# Editing a minibinder against a bacterial Suppressor of fused-like protein

The surface covered by this binder is long and varied. It runs from a hydrophobic patch bordered by acidic side chains, across proline-containing loops and an aromatic ledge, to the exposed edge of a β-sheet. It belongs to a bacterial Suppressor of fused-like domain-containing protein, of which the sequence here may be a single domain.

Target sequence: MKEVTEIDKKYFRYVSQAIGVNSEVFAYYDENETHSIDILSCDDPTDSEVKFYSTIGLSGYPNPINIKDGSVANIPVELLMAGYKEYEQIPNILSTASFFIIKNKWNCQPGTVFETIVSDYYRCDMKHIMFTPPFLWEDKLSRVEIDNRKIYPLLLVPISDKELEYKSKYGTDALETLFENEAIDIFDIKRKSVV

Starting binder sequence: MVLTLKEKLLSWTERRKKALEQWMGGGGNGVSDKPYNPSKEEVEKAYAEARGIFIPLDMPDSLLTEKEQRILKKQKKRHKEWQ

Predicted structure:
Amino acid sequence: MKEVTEIDKKYFRYVSQAIGVNSEVFAYYDENETHSIDILSCDDPTDSEVKFYSTIGLSGYPNPINIKDGSVANIPVELLMAGYKEYEQIPNILSTASFFIIKNKWNCQPGTVFETIVSDYYRCDMKHIMFTPPFLWEDKLSRVEIDNRKIYPLLLVPISDKELEYKSKYGTDALETLFENEAIDIFDIKRKSVV
Amino acid sequence: MVLTLKEKLLSWTERRKKALEQWMGGGGNGVSDKPYNPSKEEVEKAYAEARGIFIPLDMPDSLLTEKEQRILKKQKKRHKEWQ
Repeated sequence: MKEVTEIDKKYFRYVSQAIGVNSEVFAYYDENETHSIDILSCDDPTDSEVKFYSTIGLSGYPNPINIKDGSVANIPVELLMAGYKEYEQIPNILSTASFFIIKNKWNCQPGTVFETIVSDYYRCDMKHIMFTPPFLWEDKLSRVEIDNRKIYPLLLVPISDKELEYKSKYGTDALETLFENEAIDIFDIKRKSVV
Repeated sequence: MVLTLKEKLLSWTERRKKALEQWMGGGGNGVSDKPYNPSKEEVEKAYAEARGIFIPLDMPDSLLTEKEQRILKKQKKRHKEWQ
């Protein structure tokens, strides 16, 4: 049985102070009970209908990323996702993404897509998860160093099949421009696709 | 002055650009623009092995299998460790 580490506690305070109020932490398990991930839940301070979720401890696992100079660097991440409070399965989307990284050795960076992960939990157009830098919190939530571990938060945004197609054709920047222009509601996992 | 979440989304691309620069750090040695893209076979394997579950802490034992009861017990213990 793992203990909550001092790095976990420090990151909890950092992310909790950055993103919300009324923070709680729950452990999520994979189906065969061999792994777990702690997930913080909290309320947005300005809209009590929106909850934020963050992993705590995923940054202790490898995330090898290709660097522009051709080398490979380990970029430890913590994952965040947001949604309306009635979408109670959002933290399970986050735990499953975490287990893909922990167990299956997947990796992620801004622009990565984990396909079909939403479909296990909701029947809706938003089937996939795109990784973005944590752009909602200005400089309050960003790359942070805690006890010599650099931790790279990522915000997960649900996208549809058509939006993934659009991204593949025109690039991530084009998709995000479309999202801005259409003022999509990223907190509504059942939102309509913009394309 | 505090912007609402929806007001922040109206400046998504400017915010994303700044967040990415802060995420990557300054300098010219950033991450590659070729992110990991698992094969169809890798995706199928992942979903066979890695699916997350959660039992609401107030779920009565009488509604749960023995496996679910074990998970719930672990969840309650961990939740207490965080308090």

All structures and binding effects described here are computed, not measured.

The binder has 83 residues and three helices. Helix 1 lies along target P133, F135 and E180, helix 2 covers target F100 and W106, and helix 3 reaches target V4, Y29 and D38. The connecting loops form backbone hydrogen bonds with the target. Below, target residues are always labelled as such, and all others belong to the binder.

## Design 1: L5->F, A19->L and E49->R

Relative to the starting binder, this variant is predicted to do essentially nothing to binding. In helix 1, F5 keeps the leucine's partners and adds target L136 and W137, while L19 exchanges target F135 for target P134, E138 and S142. In helix 2, R49 loses the glutamate's hydrogen bond to target N104. Gains and losses may cancel, or each may be small. The edits are not kept.

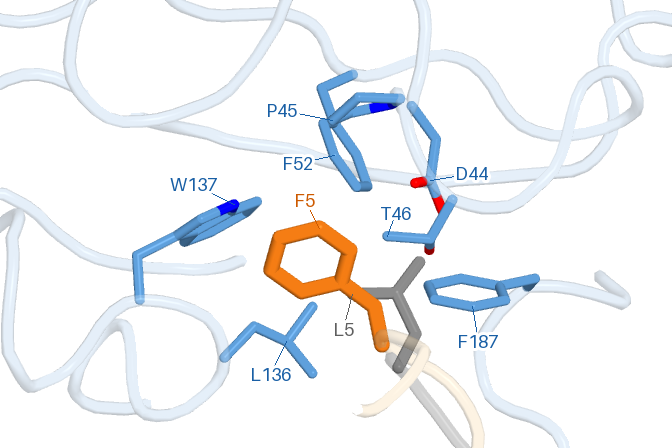
L5->F near target F52, L136, W137 and F187, with the old side chain gray, the new one orange and target residues blue. The close-ups each come from a single predicted structure, whose polar contacts are dashed; the discussion ignores those that don't recur across predictions.

## Design 2: N37->S and Y47->L

The modelled interaction gains strength over the starting binder. Loop residue N37 has no steady partner, whereas S37 rests against target V113 and hydrogen-bonds to its backbone. In helix 2, L47 gives up the tyrosine's hydrogen bonds to target E115, T116 and I117, but stays on target F100 and meets target D120.

A short hydroxyl side chain may fit well against the target backbone, and leucine may suffice to cover the aromatic ring, but neither edit is tested alone. Both are carried forward.

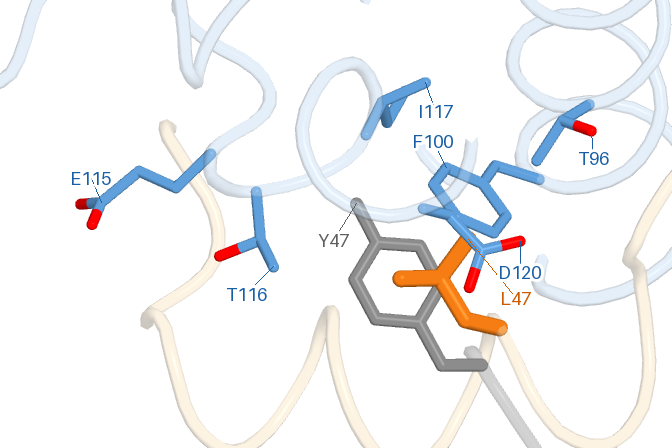
Y47->L among target F100, E115, T116, I117 and D120.

## Design 3: K74->F

For this binder, K74->F is predicted to be binding-neutral. In helix 3, K74 lies against target Y29 and forms a salt bridge with target E33. Phenylalanine keeps only the contact with the ring, which suggests that the salt bridge is dispensable, as those near solvent often are. K74 stays.

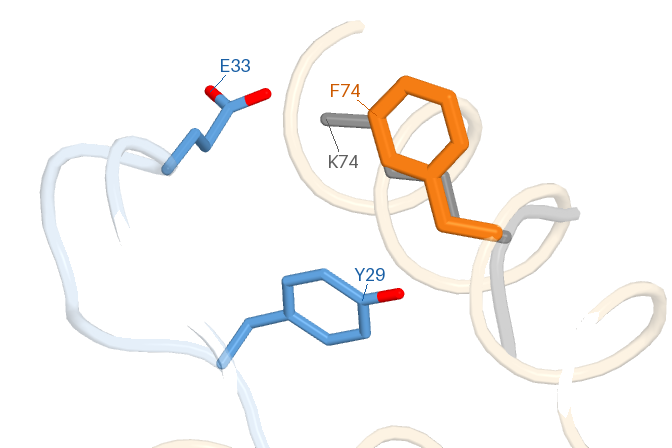
K74->F beside target Y29 and E33.

## Design 4: R15->L

In predicted binding, R15->L is probably indistinguishable from the best design so far. This helix 1 arginine hydrogen-bonds to the backbone of target F135 and pairs with target E138. Leucine touches both residues without the polar bonds, so covering them may be enough. The edit is set aside.

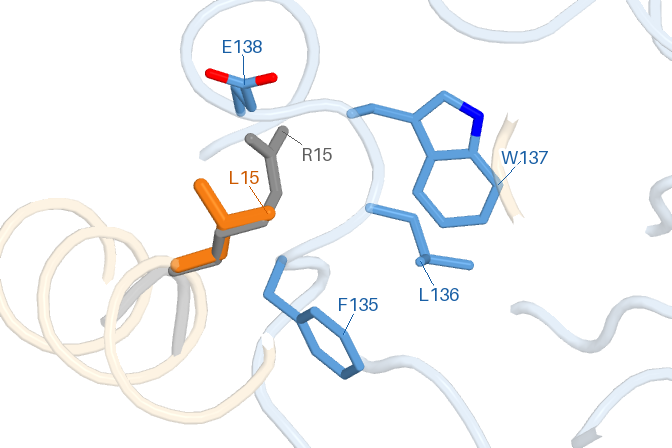
R15->L beside target F135, L136, W137 and E138.

## Design 5: Y36->E

When Y36->E is introduced, the computed complex is tighter. The loop tyrosine only grazes target N107 and T112, and glutamate is just as lightly engaged with these and target N66. Direct contacts do not explain the gain. Glutamate may suit an exposed loop better, or its charge may act at a distance. E36 is carried forward.

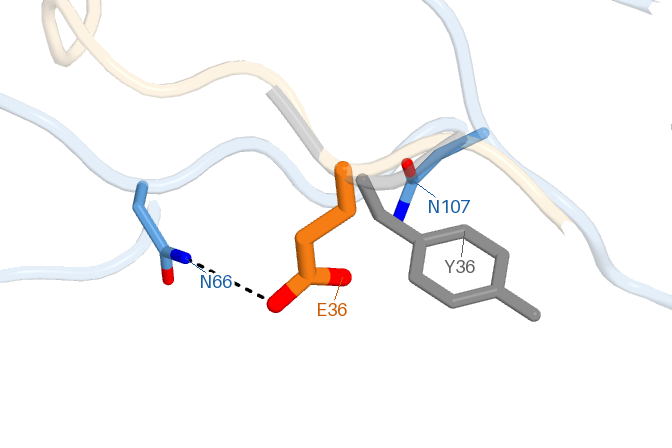
Y36->E near target N66 and N107.

## Design 6: R51->H and R78->I

Relative to the best design so far, this pair does essentially nothing to predicted binding. In the loop after helix 2, H51 keeps the backbone bond to target E31, replaces a salt bridge to target D120 with a hydrogen bond, and touches target Y121. In helix 3, I78 retains target A27 but loses target K2, V4 and D38. Either the arginine at 78 contributes less than its contacts suggest, or other changes compensate. Neither edit is kept.

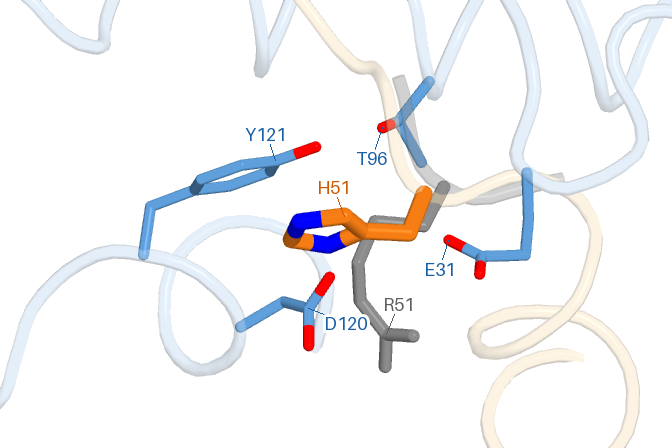
R51->H among target E31, T96, D120 and Y121.

## Design 7: L10->K and K74->Y

The modelled interaction keeps the strength of the best design so far. Position 10 in helix 1 only brushes target E180 with either side chain. Y74 stays against target Y29, reaches target M1 and hydrogen-bonds to target E33 in place of the salt bridge. Again, position 74 seems not to need a charge. L10 and K74 remain.

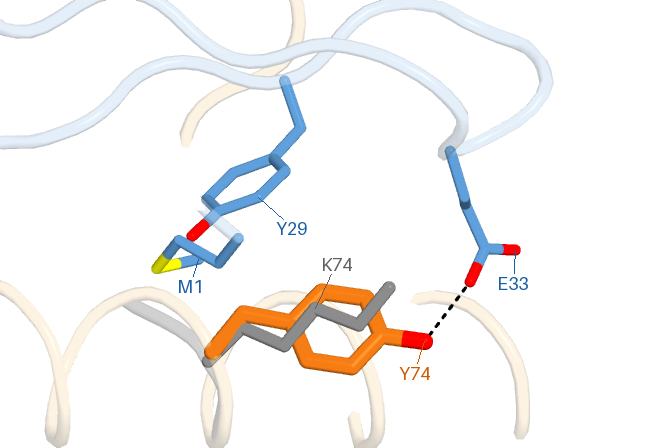
K74->Y beside target M1, Y29 and E33.

## Design 8: L5->P, Q22->N and G52->S

For this binder, these edits together help predicted binding. P5 keeps target D44 and F187 while trading target F52 for target D47 and V50. Proline is often well tolerated near the start of a helix. Toward the other end of helix 1, N22 makes a backbone hydrogen bond to target S142, which Q22 only skims.

In the loop after helix 2, S52 preserves the glycine's backbone bonds to target T96 and Y121. It adds hydrogen bonds to target N92 and S95 and fits against target F99, perhaps filling a space that glycine leaves empty. The gain cannot be assigned to any one edit, and all three are carried forward.

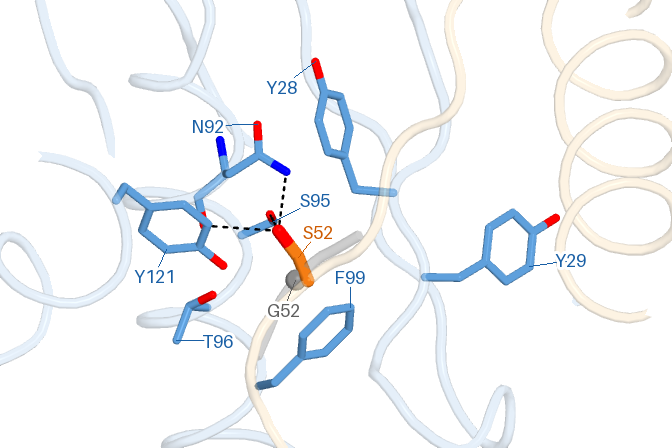
G52->S among target N92, S95, T96, F99 and Y121.

## Design 9: K6->F

K6->F probably leaves computed affinity level with the best design so far. In helix 1, K6 forms a salt bridge with target D185 and leans on target F187. Phenylalanine merely rests against the aspartate, so this ion pair also appears replaceable. K6 stays.

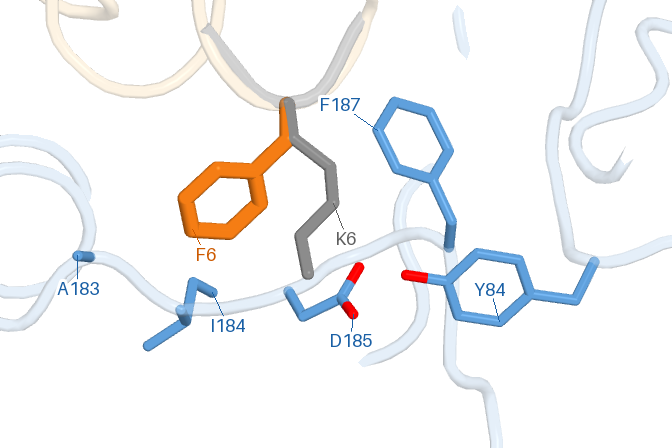
K6->F near target Y84, D185 and F187.

## Design 10: L10->S, V31->I and A48->V

When these edits are introduced, the predicted complex is no tighter or weaker. S10 and the helix 2 residue V48 remain at the fringe, near target E180 and E31 respectively. Loop residue I31 adds target P110 to the valine's contacts with target I65 and Q109, with no evident benefit. None is kept.

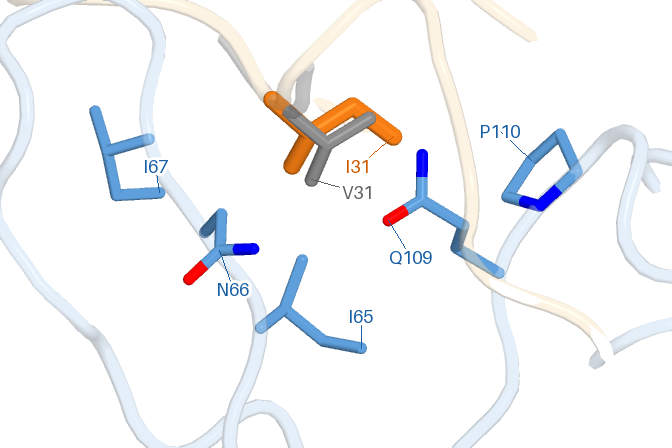
V31->I beside target I65, Q109 and P110.

## Design 11: W82->F

Relative to the best design so far, W82->F reduces predicted binding. At the end of helix 3, W82 sits in a pocket formed by target V4, D8, F12, V25 and I56, and hydrogen-bonds to target D38. Phenylalanine keeps most of the packing but loses that bond and the contact with target D8. The pocket probably favors both the size of the indole ring and its NH donor. W82 stays.

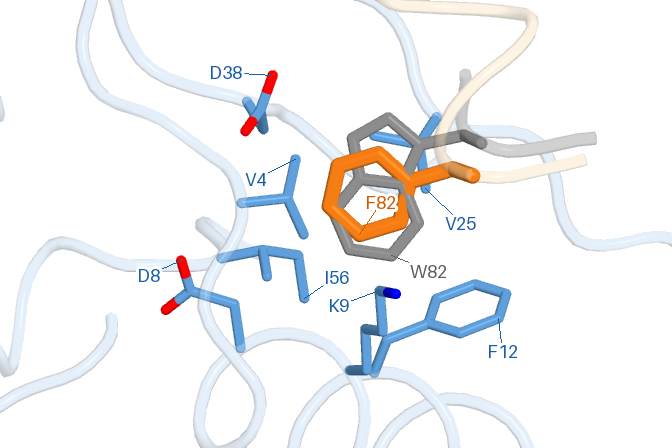
W82->F among target V4, D8, F12, V25, D38 and I56.

## Design 12: E36->R

The modelled interaction loses strength against the best design so far. R36 finds no lasting partner, and in nearby helix 2, K40, E42 and E44 lose their contacts with target E115, W106 and T116 respectively. Since glutamate outperforms both tyrosine and arginine while hardly meeting the target, negative charge may help indirectly, perhaps by positioning the loop and helix. E36 stays.

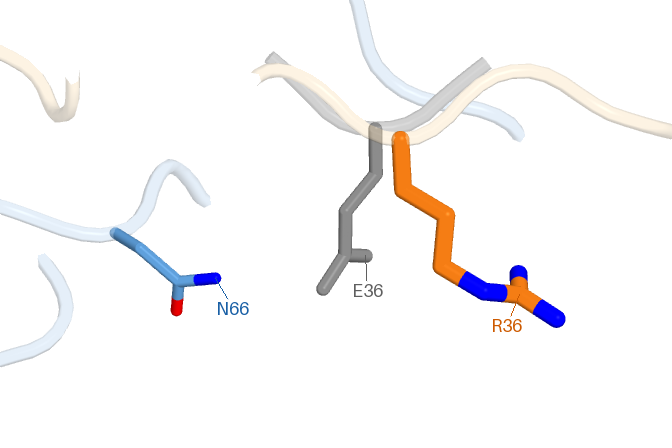
E36->R near target N66.

## Design 13: R15->T, N22->F and R78->F

For this binder, the combination is predicted to hinder binding severely. T15 loses the salt bridge to target E138. F22 lies against target S142, R143 and Y152 but lacks the asparagine's backbone bond. F78 still covers target V4, A27 and D38, without the salt bridge or the hydrogen bond to the backbone of target K2.

Earlier designs tolerate the loss of either arginine, so neither salt bridge looks essential by itself. Threonine's low helix propensity, the bulk of the new rings or the accumulated polar losses could be responsible. All three edits are dropped.

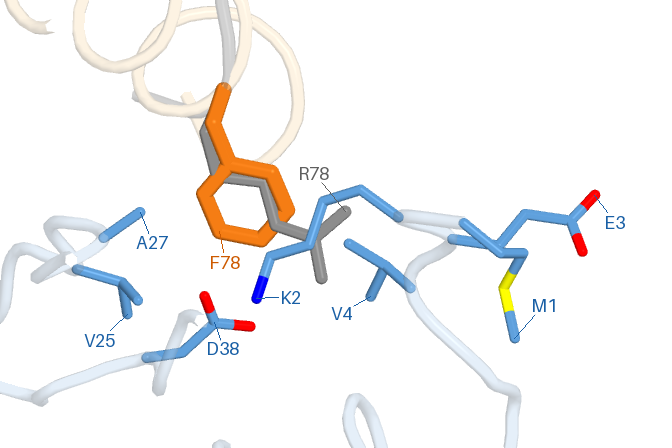
R78->F among target K2, V4, A27 and D38.

## Design 14: L10->A

L10->A is expected to bind much like the best design so far. Leucine makes only glancing contact with target E180 and A183, so shortening it removes little from the interface. This agrees with the designs containing K10 and S10. The edit is not kept.

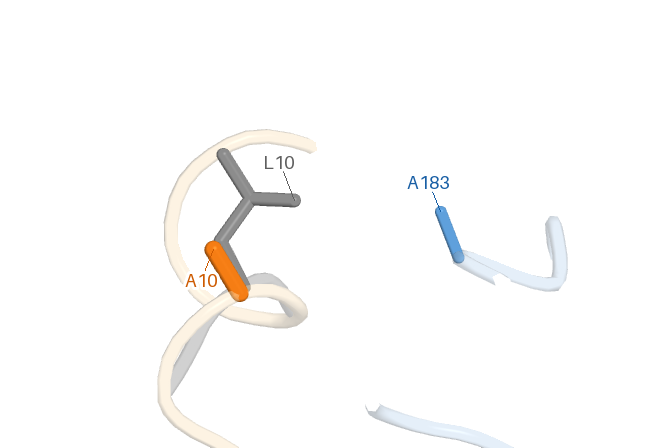
L10->A near target A183.

## Design 15: L20->F

When L20->F is introduced, the computed strength of the complex is no different. Both side chains reach from helix 1 to target P110 and P133. Aromatic rings often stack well on proline, but leucine apparently covers this patch adequately. L20 stays.

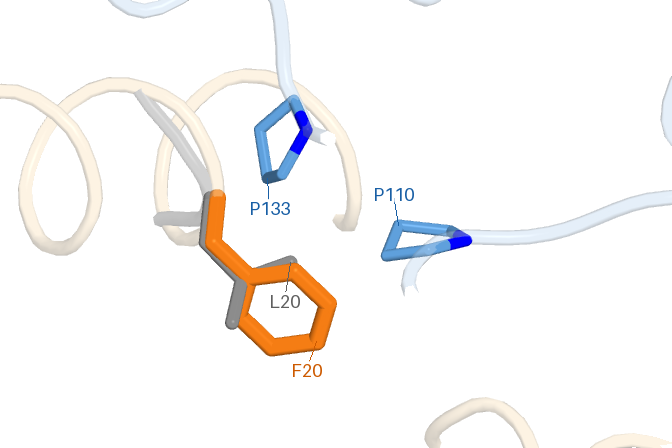
L20->F beside target P110 and P133.

## Design 16: S52->A

Relative to the best design so far, S52->A does essentially nothing to predicted binding. Alanine lacks the hydroxyl, yet nestles against target N92, S95 and F99 while its backbone bonds to target N92, T96 and Y121. If position 52 contributes to the gain in design 8, a small side chain filling the space is a likelier reason than the hydroxyl's bonds. S52 stays.

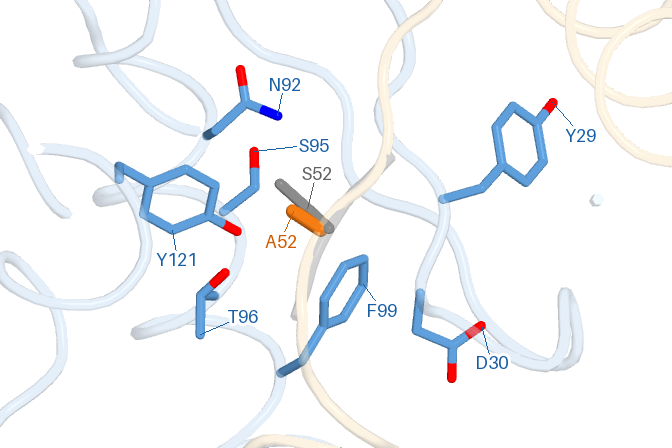
S52->A among target N92, S95, T96, F99 and Y121.

## Design 17: P38->D and W82->N

The modelled interaction loses a great deal of strength against the best design so far. Loop residue P38 rests on target W106 and F114, whereas aspartate scarcely reaches target W106. N82 still hydrogen-bonds to target D38 but retains only target V25 from the hydrophobic lining. Lost nonpolar packing is the likely cause, although the share of each site is unknown. Both edits are dropped.

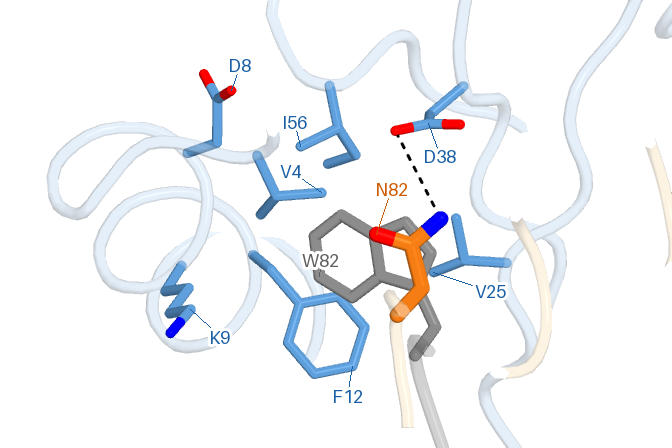
W82->N among target V4, F12, V25, D38 and I56.

## Design 18: T13->Y, E36->S and E49->Y

In the prediction, this variant is probably looser than the best design so far. In helix 1, T13 fits against target T177 and E180 and hydrogen-bonds to the latter. Tyrosine keeps a backbone bond to target E180, but its side chain goes to target D173. S36 remains peripheral and lacks the negative charge, while Y49 keeps the backbone bond to target K103. P5 also loses target D47, V50 and F187. The changes at 13 and 36 are both plausible causes, and no edit is kept.

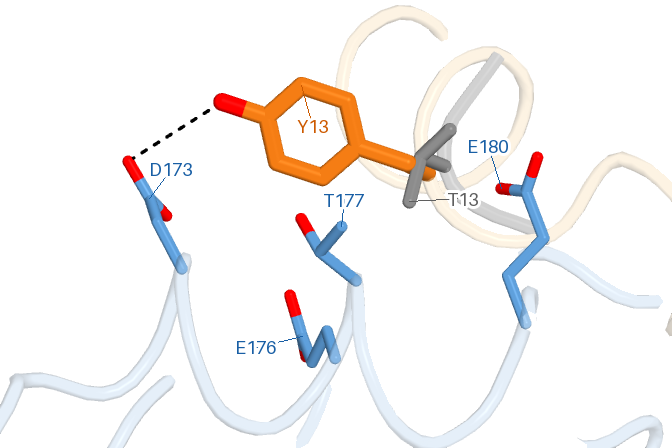
T13->Y near target D173, E176, T177 and E180.

## The resulting binder

The best design overall is design 8, which carries L5->P, Q22->N, Y36->E, N37->S, Y47->L and G52->S. It is predicted to bind far better than the starting binder, and its interface is modelled with confidence.

Final sequence: MVLTPKEKLLSWTERRKKALENWMGGGGNGVSDKPESPSKEEVEKALAEARSIFIPLDMPDSLLTEKEQRILKKQKKRHKEWQ

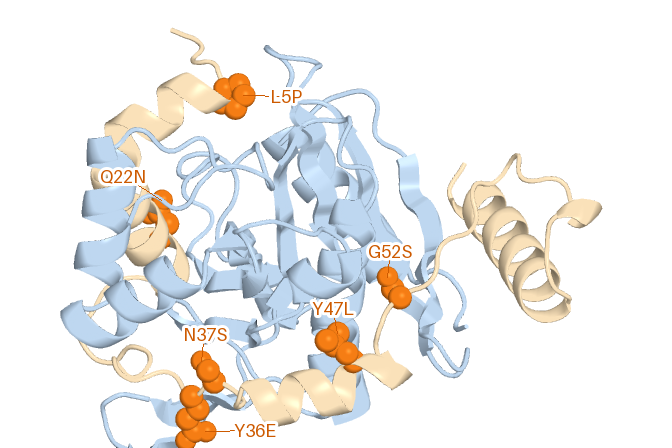
The whole final complex, with the target pale blue, the binder pale orange and side chains that differ from the start shown as orange spheres.

## What this target wants from a binder

The predictions favor hydrophobic anchors spread along the surface. The clearest is W82, which both fills a nonpolar pocket and donates a hydrogen bond to target D38. W12, against target F135 and F179, and W23, against target P110 and Y152, look like anchors too, although neither is edited. Smaller nonpolar residues complete the cover: leucine or phenylalanine at 20, and P38, V43, A46 and L47 over the ledge around target F100 and W106.

In the loops, the predictions favor glutamate at 36 and accept serine or alanine at 52. S37 with L47, and P5 with N22 and S52, are supported as groups. Positions 6, 10 and 74 tolerate the replacements tried, and added bulk at 20 or 31 brings no evident gain.

The predictions argue against shrinking W82 or placing arginine at 36. They also disfavor aspartate at 38 with asparagine at 82, threonine at 15 with phenylalanines at 22 and 78, and tyrosines at 13 and 49 with serine at 36, though these results apply to the combinations rather than to each member.